Engineer: The target is a dinitrogenase iron-molybdenum cofactor biosynthesis domain-containing protein.

Target sequence: MKVAVTSMGNSLDSQVSFVFGRCPYFIIADMENGDIKGDSSVENPAINERGGAGIKAAQFIANQEVEVLISGAVGPNAFDILKQVGIKAYMPKPGTVEENLKLLNDGQLEEIATPATGGPGAGGRGMGRGGMGRR

Starting binder: SLAERIRTTEAKIRYLEGLPDADSPRNMRKIVDLYIKLIRLQNALSPRMRRAMRANGIDPDAQ

Here is the predicted structure of the unmutated complex.
């Protein structure tokens, strides 16, 4: 199972990011039988997009052949893409990437069933407006 | 062909993203729908992504 995690840094020991479209890194891990069999990090290519960062991040994640995403604050457009291409998303808990991968394996993370609205990451413009989340 | 459909879909996305009103609700809906189509075309032969689609109730052979 290939899992992507939004991350503040480039390793399993990094804190998770609660922002999807403009997170600094994605950690991409291969999970098998509850074990992390391998991992890599990628700088988020969408981080500097003027608009549509969530859409670009979702396309990037899909093109990595990711099956499961651990991330918060997925906007409606990104959520629709992820859902329609078969990528399940789960809300992280505070802590490291590795801790959240273990929580996912143990069934302790909640699946994101509806898109975020009014969240700081939904607009991706750095203005802090919750109103951007309805896109 | 699959390659031709991918190329055409990419071109449509580039065109819409280049418009001054690319972020309008109408154009964003078109762009999102085109990205969904593009991703499905690009993963049409991926066993991993086909399995993920089926697990979510999506027929990977539709369209």
């Amino acid at each position: 199972m290939k899992v992507a995690v939004t991350s503040m840094g480039n390793s399993l020991d990094s804190q998770v990011s609660f922002v999807f479209g403009r997170c600094p890194y994605f950690i991409i891990a291969d999970m098998e039988n509850g074990d992390i069999k391998g991992d890599s990090s990628v700088e988020n290519p969408a981080i500097n997009e003027r608009g549509g960062a969530g859409i670009k991040a979702a396309q990037f994640i899909a093109n990595q052949e990711v099956e499961v995403l651990i991330s918060g604050a997925v906007g409606p457009n990104a959520f629709d893409i992820l859902k329609q291409v078969g990528i399940k998303a789960y809300m992280p808990k505070p802590g490291t990437v590795e801790e959240n991968l273990k929580l996912l394996n143990d069934g302790q993370l909640e699946e994101i069933a509806t898109p975020a609205t009014g969240g700081p990451g939904a607009g991706g413009r750095g203005m802090g407006r919750g109103g951007m989340g309805r896109r | 062909s699959l390659a031709e459909r991918i190329r055409t879909t990419e071109a449509k996305i580039r065109y819409l993203e280049g418009l001054p009103d690319a972020d309008s609700p109408r154009n964003m809906r078109k762009i999102v729908d085109l990205y969904i189509k593009l991703i499905r075309l690009q993963n049409a032969l991926s066993p991993r992504m086909r399995r993920a689609m089926r697990a979510n109730g999506i027929d990977p052979d539709a369209q």

Analyst: All structures and outcomes here are computed predictions, untested by experiment.

Engineer: The first binder variant has isoleucine in place of Tyr35 in helix 2 and histidine in place of Ala52 in helix 3. Which binds more tightly, this or the starting design?

Analyst: The variant, by prediction, so it becomes the reference. Tyr35 lies against target Ile55, Lys56 and Gln59; in a shifted pose, Ile35 keeps Gln59 and reaches Ile81. Ala52 only grazes the target, whereas His52 rests on target Val85 and Gly86 and hydrogen-bonds to the backbone of Gln84 and Gly86. Either mutation could be responsible.

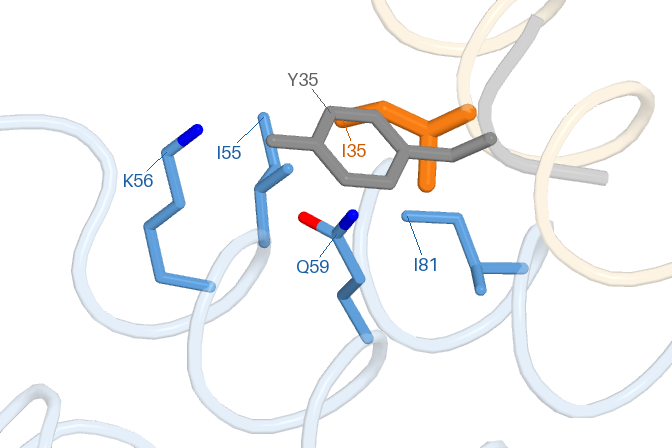
Isoleucine in place of binder Tyr35 near target Ile55, Lys56, Gln59 and Ile81, with the old side chain gray, the new orange and target residues blue. In every panel, a dashed line is a polar contact in that particular model; some don't hold up in repeat predictions, and the text doesn't count them.

Engineer: What is the effect of tryptophan in place of Met49, in helix 3?

Analyst: Unfavourable: predicted binding suffers. Met49 touches target Val85, but tryptophan finds no lasting partner. The binder shifts, and its His52 loses target Gln84 and Val85. The rigid ring probably fits poorly here.

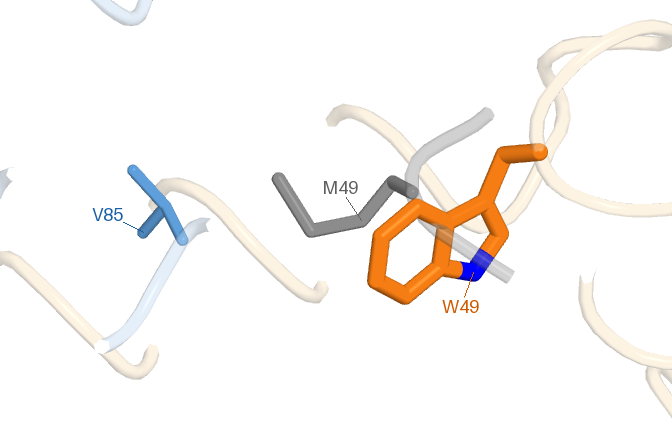
Tryptophan in place of binder Met49, with target Val85.

Engineer: Do alanine in place of Val32 and serine in place of Gln42, both in helix 2, make a better or worse binder?

Analyst: A much worse one, as modelled. Val32 sits against target Ile55, Asn77 and Ile81, and alanine no longer reaches Ile55. Serine drops Gln42's hydrogen bond to target Asn63, and the pose moves. Either shortened side chain could account for the loss.

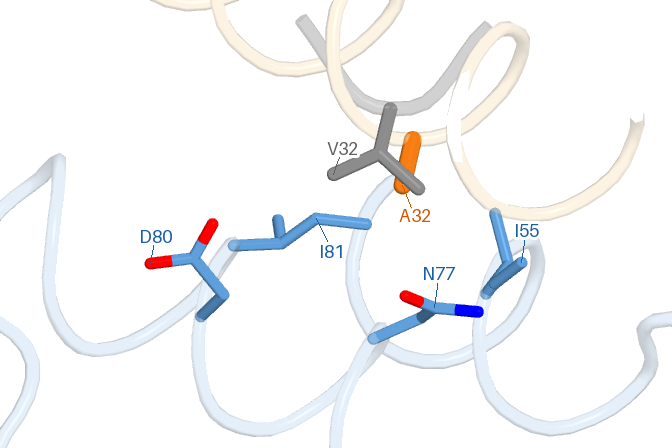
Alanine in place of binder Val32, with target Ile55, Asn77 and Ile81.

Engineer: How does glutamine in place of both Pro25 and Ile36, in helix 2, compare with the reference?

Analyst: The reference is predicted to bind far more tightly. Pro25 has no stable contact, while Ile36 lies on target Ile81 and Gln84. The variant cannot be placed reliably, so contacts cannot tell us which mutation does the harm.

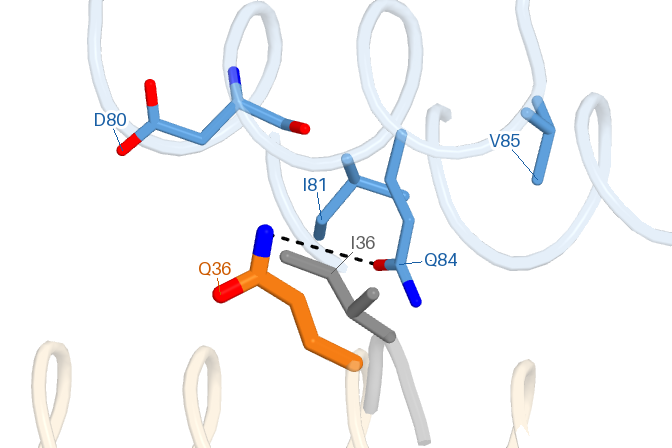
Glutamine in place of binder Ile36, with target Ile81 and Gln84.

Engineer: Characterise histidine in place of Ile35, leucine in place of Ile36 and, in helix 3, lysine in place of Arg48.

Analyst: Strongly unfavourable for computed binding. His35 hydrogen-bonds to target Gln59 but trades Ile81 for Ile55. Leu36 keeps isoleucine's partners, and Lys48 only brushes target Glu67, where arginine rests. Binder Arg40 and His52 also lose their bonds to the target's Gln84 backbone, so the new hydrogen bond seems poor compensation.

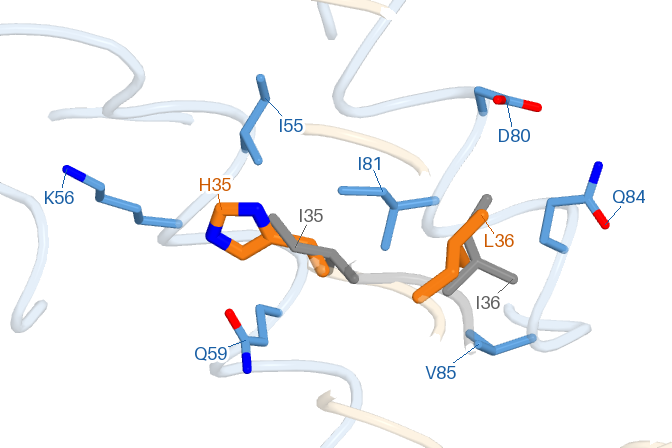
Histidine and leucine in place of binder Ile35 and Ile36, with target Ile55, Gln59, Ile81 and Gln84.

Engineer: Is the binder better or worse with glutamate in place of Gln42, aspartate in place of Asn43 and asparagine in place of Arg48?

Analyst: Far worse in the prediction, with no dependable pose. In the reference, Gln42 and Asn43 of helix 2 hydrogen-bond to target Asn63, and Arg48 touches Glu67. Making the binder more negative near the target's Glu65 and Glu67 may cause repulsion.

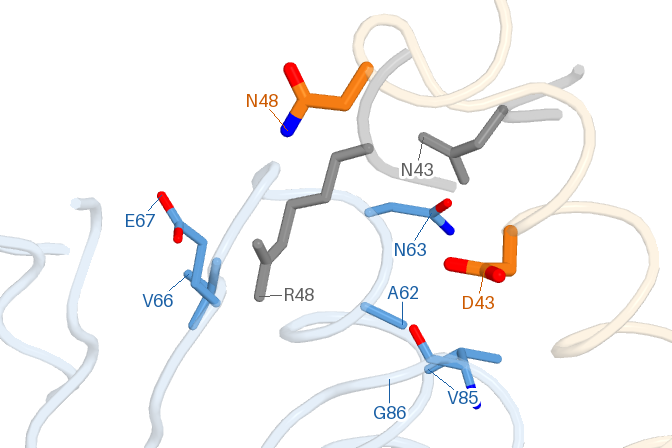
Asparagine and aspartate in place of binder Arg48 and Asn43, overlaid on the earlier pose with target Asn63 and Glu67.

Engineer: Take asparagine in place of Gln42, valine in place of Met49 and tyrosine in place of His52. Variant or reference?

Analyst: The reference, by a wide predicted margin. The original residues engage target Asn63, Val85 and the backbone at Gln84 and Gly86. Disturbing them together may remove too much support, but the variant's placement is too uncertain to say.

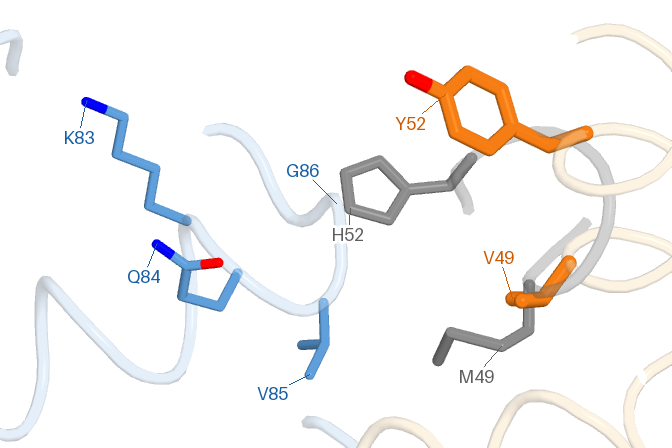
Tyrosine and valine in place of binder His52 and Met49, overlaid on the earlier pose with target Gln84, Val85 and Gly86.

Engineer: What about arginine in place of Lys37 in helix 2, with alanine in place of Arg51 and arginine in place of Ala55 in helix 3?

Analyst: Favourable: predicted binding improves, and this becomes the reference. Positions 37 and 51 have no steady partner before or after. Arg55 forms a salt bridge with target Glu67 where alanine held nothing. The pose shifts, with binder Arg48 bonding to the target's Glu65 backbone and Met49 leaving Val85. The salt bridge is a plausible cause, though it is not isolated.

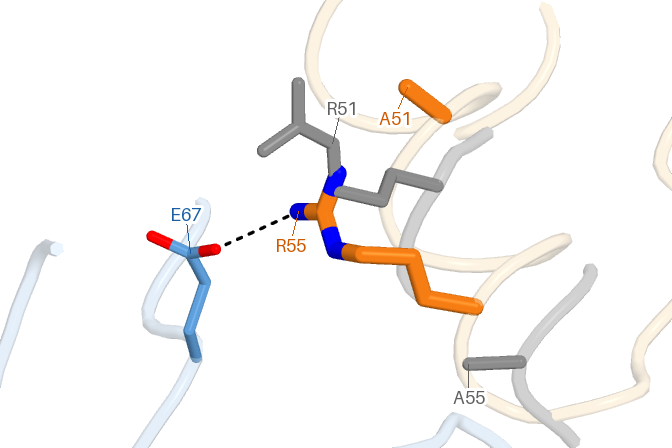
Arginine and alanine in place of binder Ala55 and Arg51 beside target Glu67, with the old binder overlaid on the new pose.

Engineer: Does restoring tyrosine in place of Ile35 make a better or worse binder?

Analyst: A worse one, as computed. Tyrosine regains target Ile55 and Lys56 but gives up Ile81. This lone mutation suggests that a compact hydrophobic group against Ile81 suits the site better than a long aromatic one.

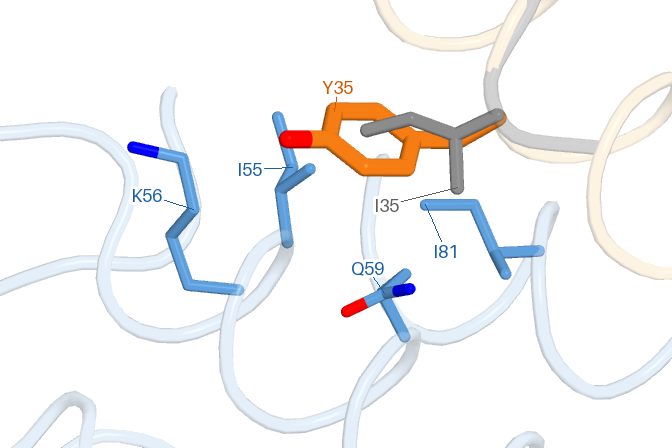
Tyrosine in place of binder Ile35, with target Ile55, Lys56, Gln59 and Ile81.

Engineer: Which binds more tightly, the reference or a variant with lysine in place of Met49?

Analyst: The reference is expected to, by far. Both side chains lie against target Glu65, but lysine forms no salt bridge. Binder Arg48 loses its bond to that residue's backbone, and Ile58 leaves target Val85. An unpaired charge may be costly here, though the contacts hardly explain so large a drop.

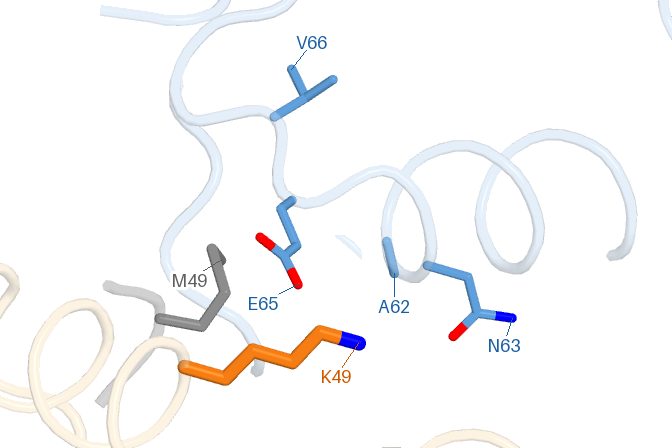
Lysine in place of binder Met49, with target Glu65.

Engineer: Characterise histidine in place of Met28, arginine in place of Ile35 and phenylalanine in place of Ile39, all in helix 2.

Analyst: Modelled binding suffers badly, and no trustworthy pose emerges. Met28 touches target Ile55, Ile35 meets Gln59 and Ile81, and Ile39 covers Ala62 and Val85. Charge and bulk may disrupt this largely hydrophobic patch, but no single mutation can be blamed.

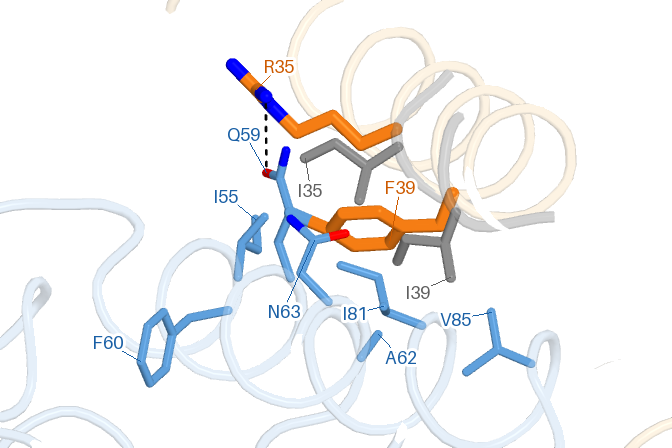
Phenylalanine and arginine in place of binder Ile39 and Ile35, with target Gln59, Ala62, Ile81 and Val85.

Engineer: Does tyrosine in place of Asn43 give a better or worse binder?

Analyst: A much better one, by prediction, and it is the new reference. Asn43 by now scarcely reaches target Ala62 and Val85. Tyrosine lies against both and hydrogen-bonds to the Ala62 backbone, while binder His52 exchanges a bond to target Glu67 for one to the Val85 backbone. The ring probably fills a hydrophobic gap while its hydroxyl anchors it.

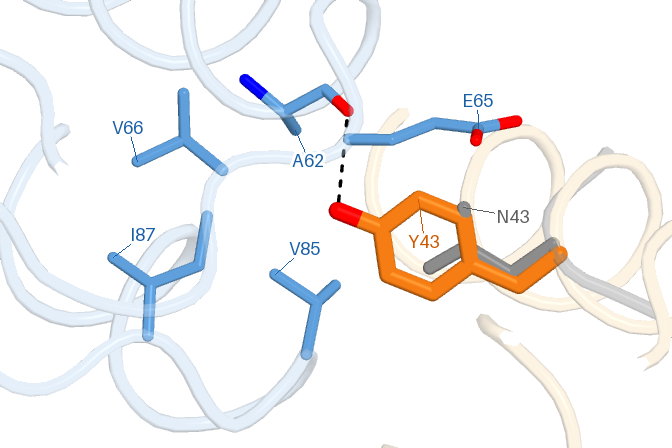
Tyrosine in place of binder Asn43, with target Ala62 and Val85.

Engineer: Compare alanine in place of Ile36 with the reference.

Analyst: They look equivalent in predicted binding, so the reference stays. Ile36 touches target Asp80, Ile81 and Gln84; alanine keeps only Gln84. Binder Val32 picks up target Asp80 and Asp33 bonds to Gln84, which may offset the loss.

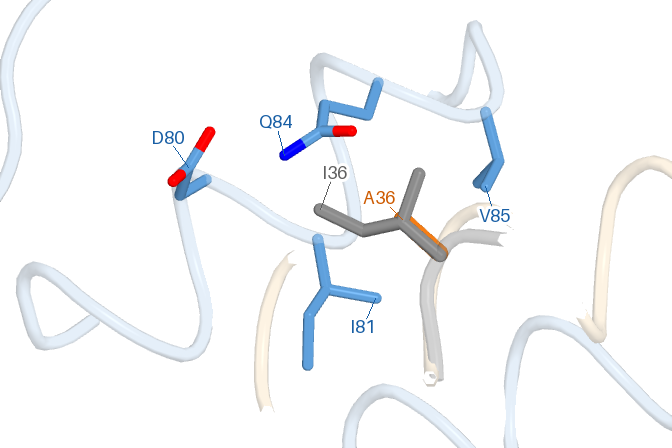
Alanine in place of binder Ile36, with target Asp80, Ile81 and Gln84.

Engineer: What is the effect of threonine in place of Ile36, with proline in place of Arg48 and leucine in place of Asn56 in helix 3?

Analyst: Unfavourable for predicted binding. Thr36 retains only target Gln84, and Leu56 touches Gly86 as asparagine does. Proline forfeits Arg48's salt bridges to target Glu65 and Glu67 and its backbone bond to Glu65. Since alanine is tolerated at 36, proline is the likelier culprit, though unproven.

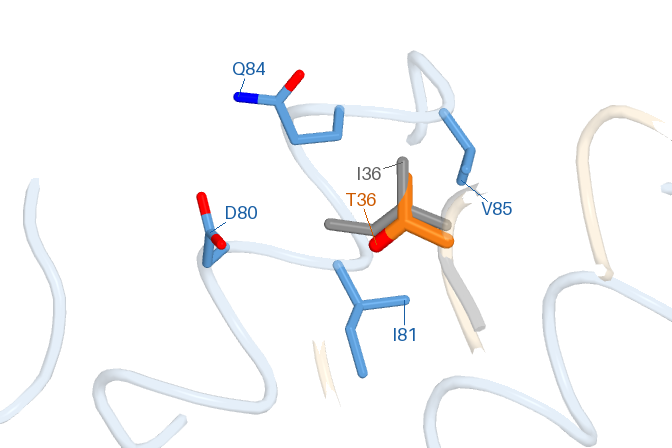
Threonine in place of binder Ile36, with target Asp80, Ile81 and Gln84.

Engineer: Is the binder better or worse with lysine in place of Ile36?

Analyst: Worse, as modelled. Lysine keeps isoleucine's partners and adds a salt bridge to target Asp80 and a backbone hydrogen bond with Gln84, although binder His52 loses its bond to target Val85. The contacts do not readily explain this; shielding a charge from water beside target Ile81 may cost more than the bridge returns.

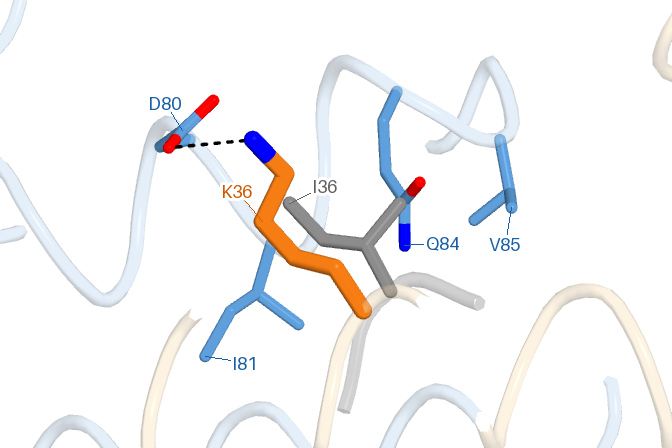
Lysine in place of binder Ile36, with target Asp80, Ile81 and Gln84.

Engineer: Take valine in place of Ile36, glutamine in place of Arg40 and methionine in place of Tyr43, all in helix 2. Which binds more tightly?

Analyst: The reference, according to the prediction. Val36 loses target Asp80. Gln40 keeps arginine's bond to the target's Gln84 backbone but not to its side chain. Met43 touches target Val85 but gives up Ala62 entirely. Losing tyrosine plausibly matters, given its earlier benefit, but the effects are mixed.

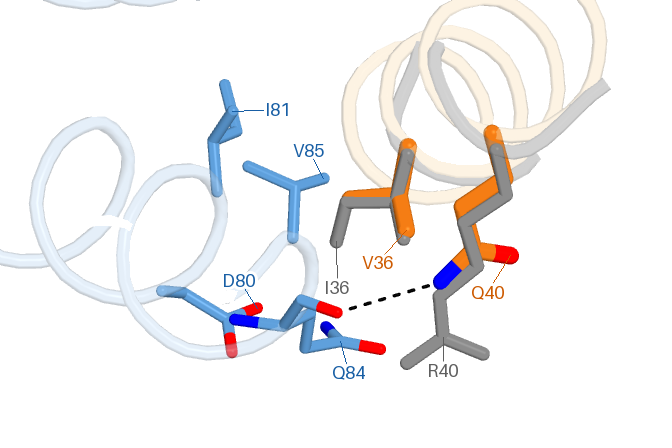
Valine and glutamine in place of binder Ile36 and Arg40, with target Asp80, Ile81 and Gln84.

Engineer: Characterise glutamine in place of Arg48 with glutamate in place of His52.

Analyst: Computed binding suffers. Gln48 holds none of arginine's links to target Glu65 and Glu67. Glu52 loses histidine's bonds to the target's Val85 and Gly86 backbone and brings negative charge beside Glu67, which also loses its salt bridge with binder Arg55. This acidic loop appears to prefer positive partners.

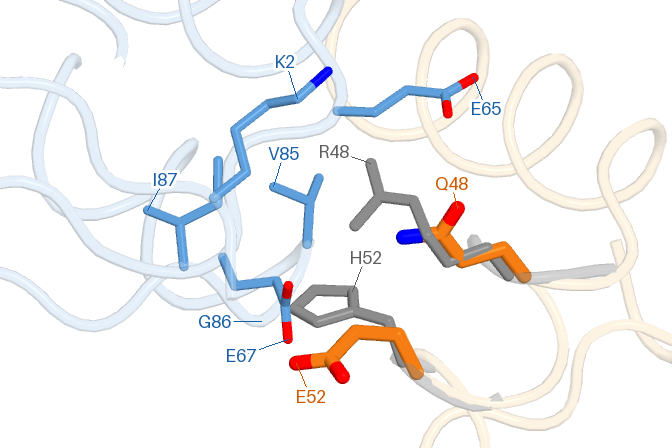
Glutamate and glutamine in place of binder His52 and Arg48, with target Glu65, Glu67, Val85 and Gly86.

Engineer: Does alanine in place of Met28 make a better or worse binder?

Analyst: Neither; predicted binding stays comparable, and the reference stands. Methionine now only skims target Ile55, and alanine skims Asn77, so this position seems peripheral.

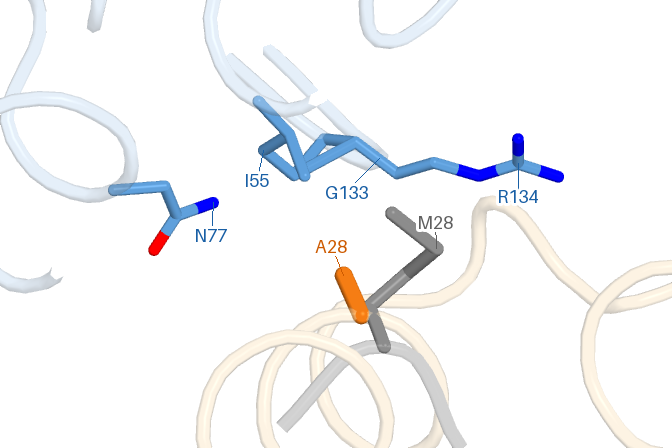
Alanine in place of binder Met28, with target Ile55 and Asn77.

Engineer: Which design is best overall?

Analyst: The reference carrying Ile35, Arg37, Tyr43, Ala51, His52 and Arg55. It has a confidently modelled interface and is predicted to bind far better than the starting design.

Final binder: SLAERIRTTEAKIRYLEGLPDADSPRNMRKIVDLIIRLIRLQYALSPRMRAHMRRNGIDPDAQ

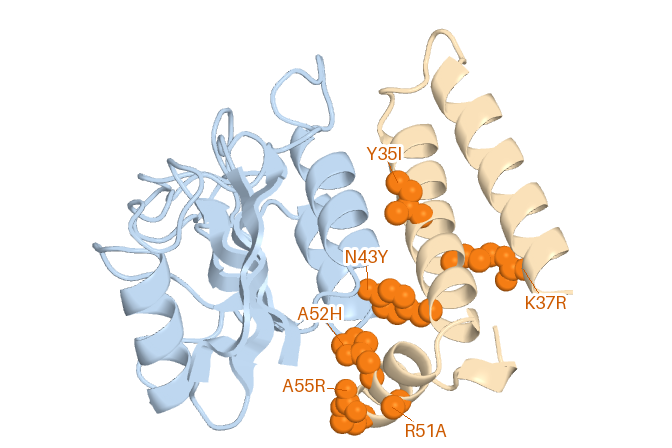
The final complex, with the target pale blue, the binder pale orange and side chains that differ from the start as orange spheres.

Engineer: What does this target want from a binder?

Analyst: The predictions favour a hydrophobic face on helix 2, with binder Val32, Ile35 and Ile39 covering target Ile55, Ile81, Ala62 and Val85. The clearest single-mutation evidence supports isoleucine over tyrosine at 35, and tyrosine at 43, where it both packs and bonds to the target backbone. Binder Arg40 adds hydrogen bonds to target Gln84.

On helix 3, they favour arginines at 48 and 55 facing the target's acidic Glu65–Glu67 loop, and histidine at 52 against the Val85–Gly86 backbone, though that evidence comes from combined mutations. Methionine is preferred at 49, while 28 and 36 tolerate alanine.

They argue against tryptophan or lysine at 49, lysine at 36 despite its salt bridge and, less certainly, added negative charge near the target's acidic loop or charge and extra bulk at 35 and 39.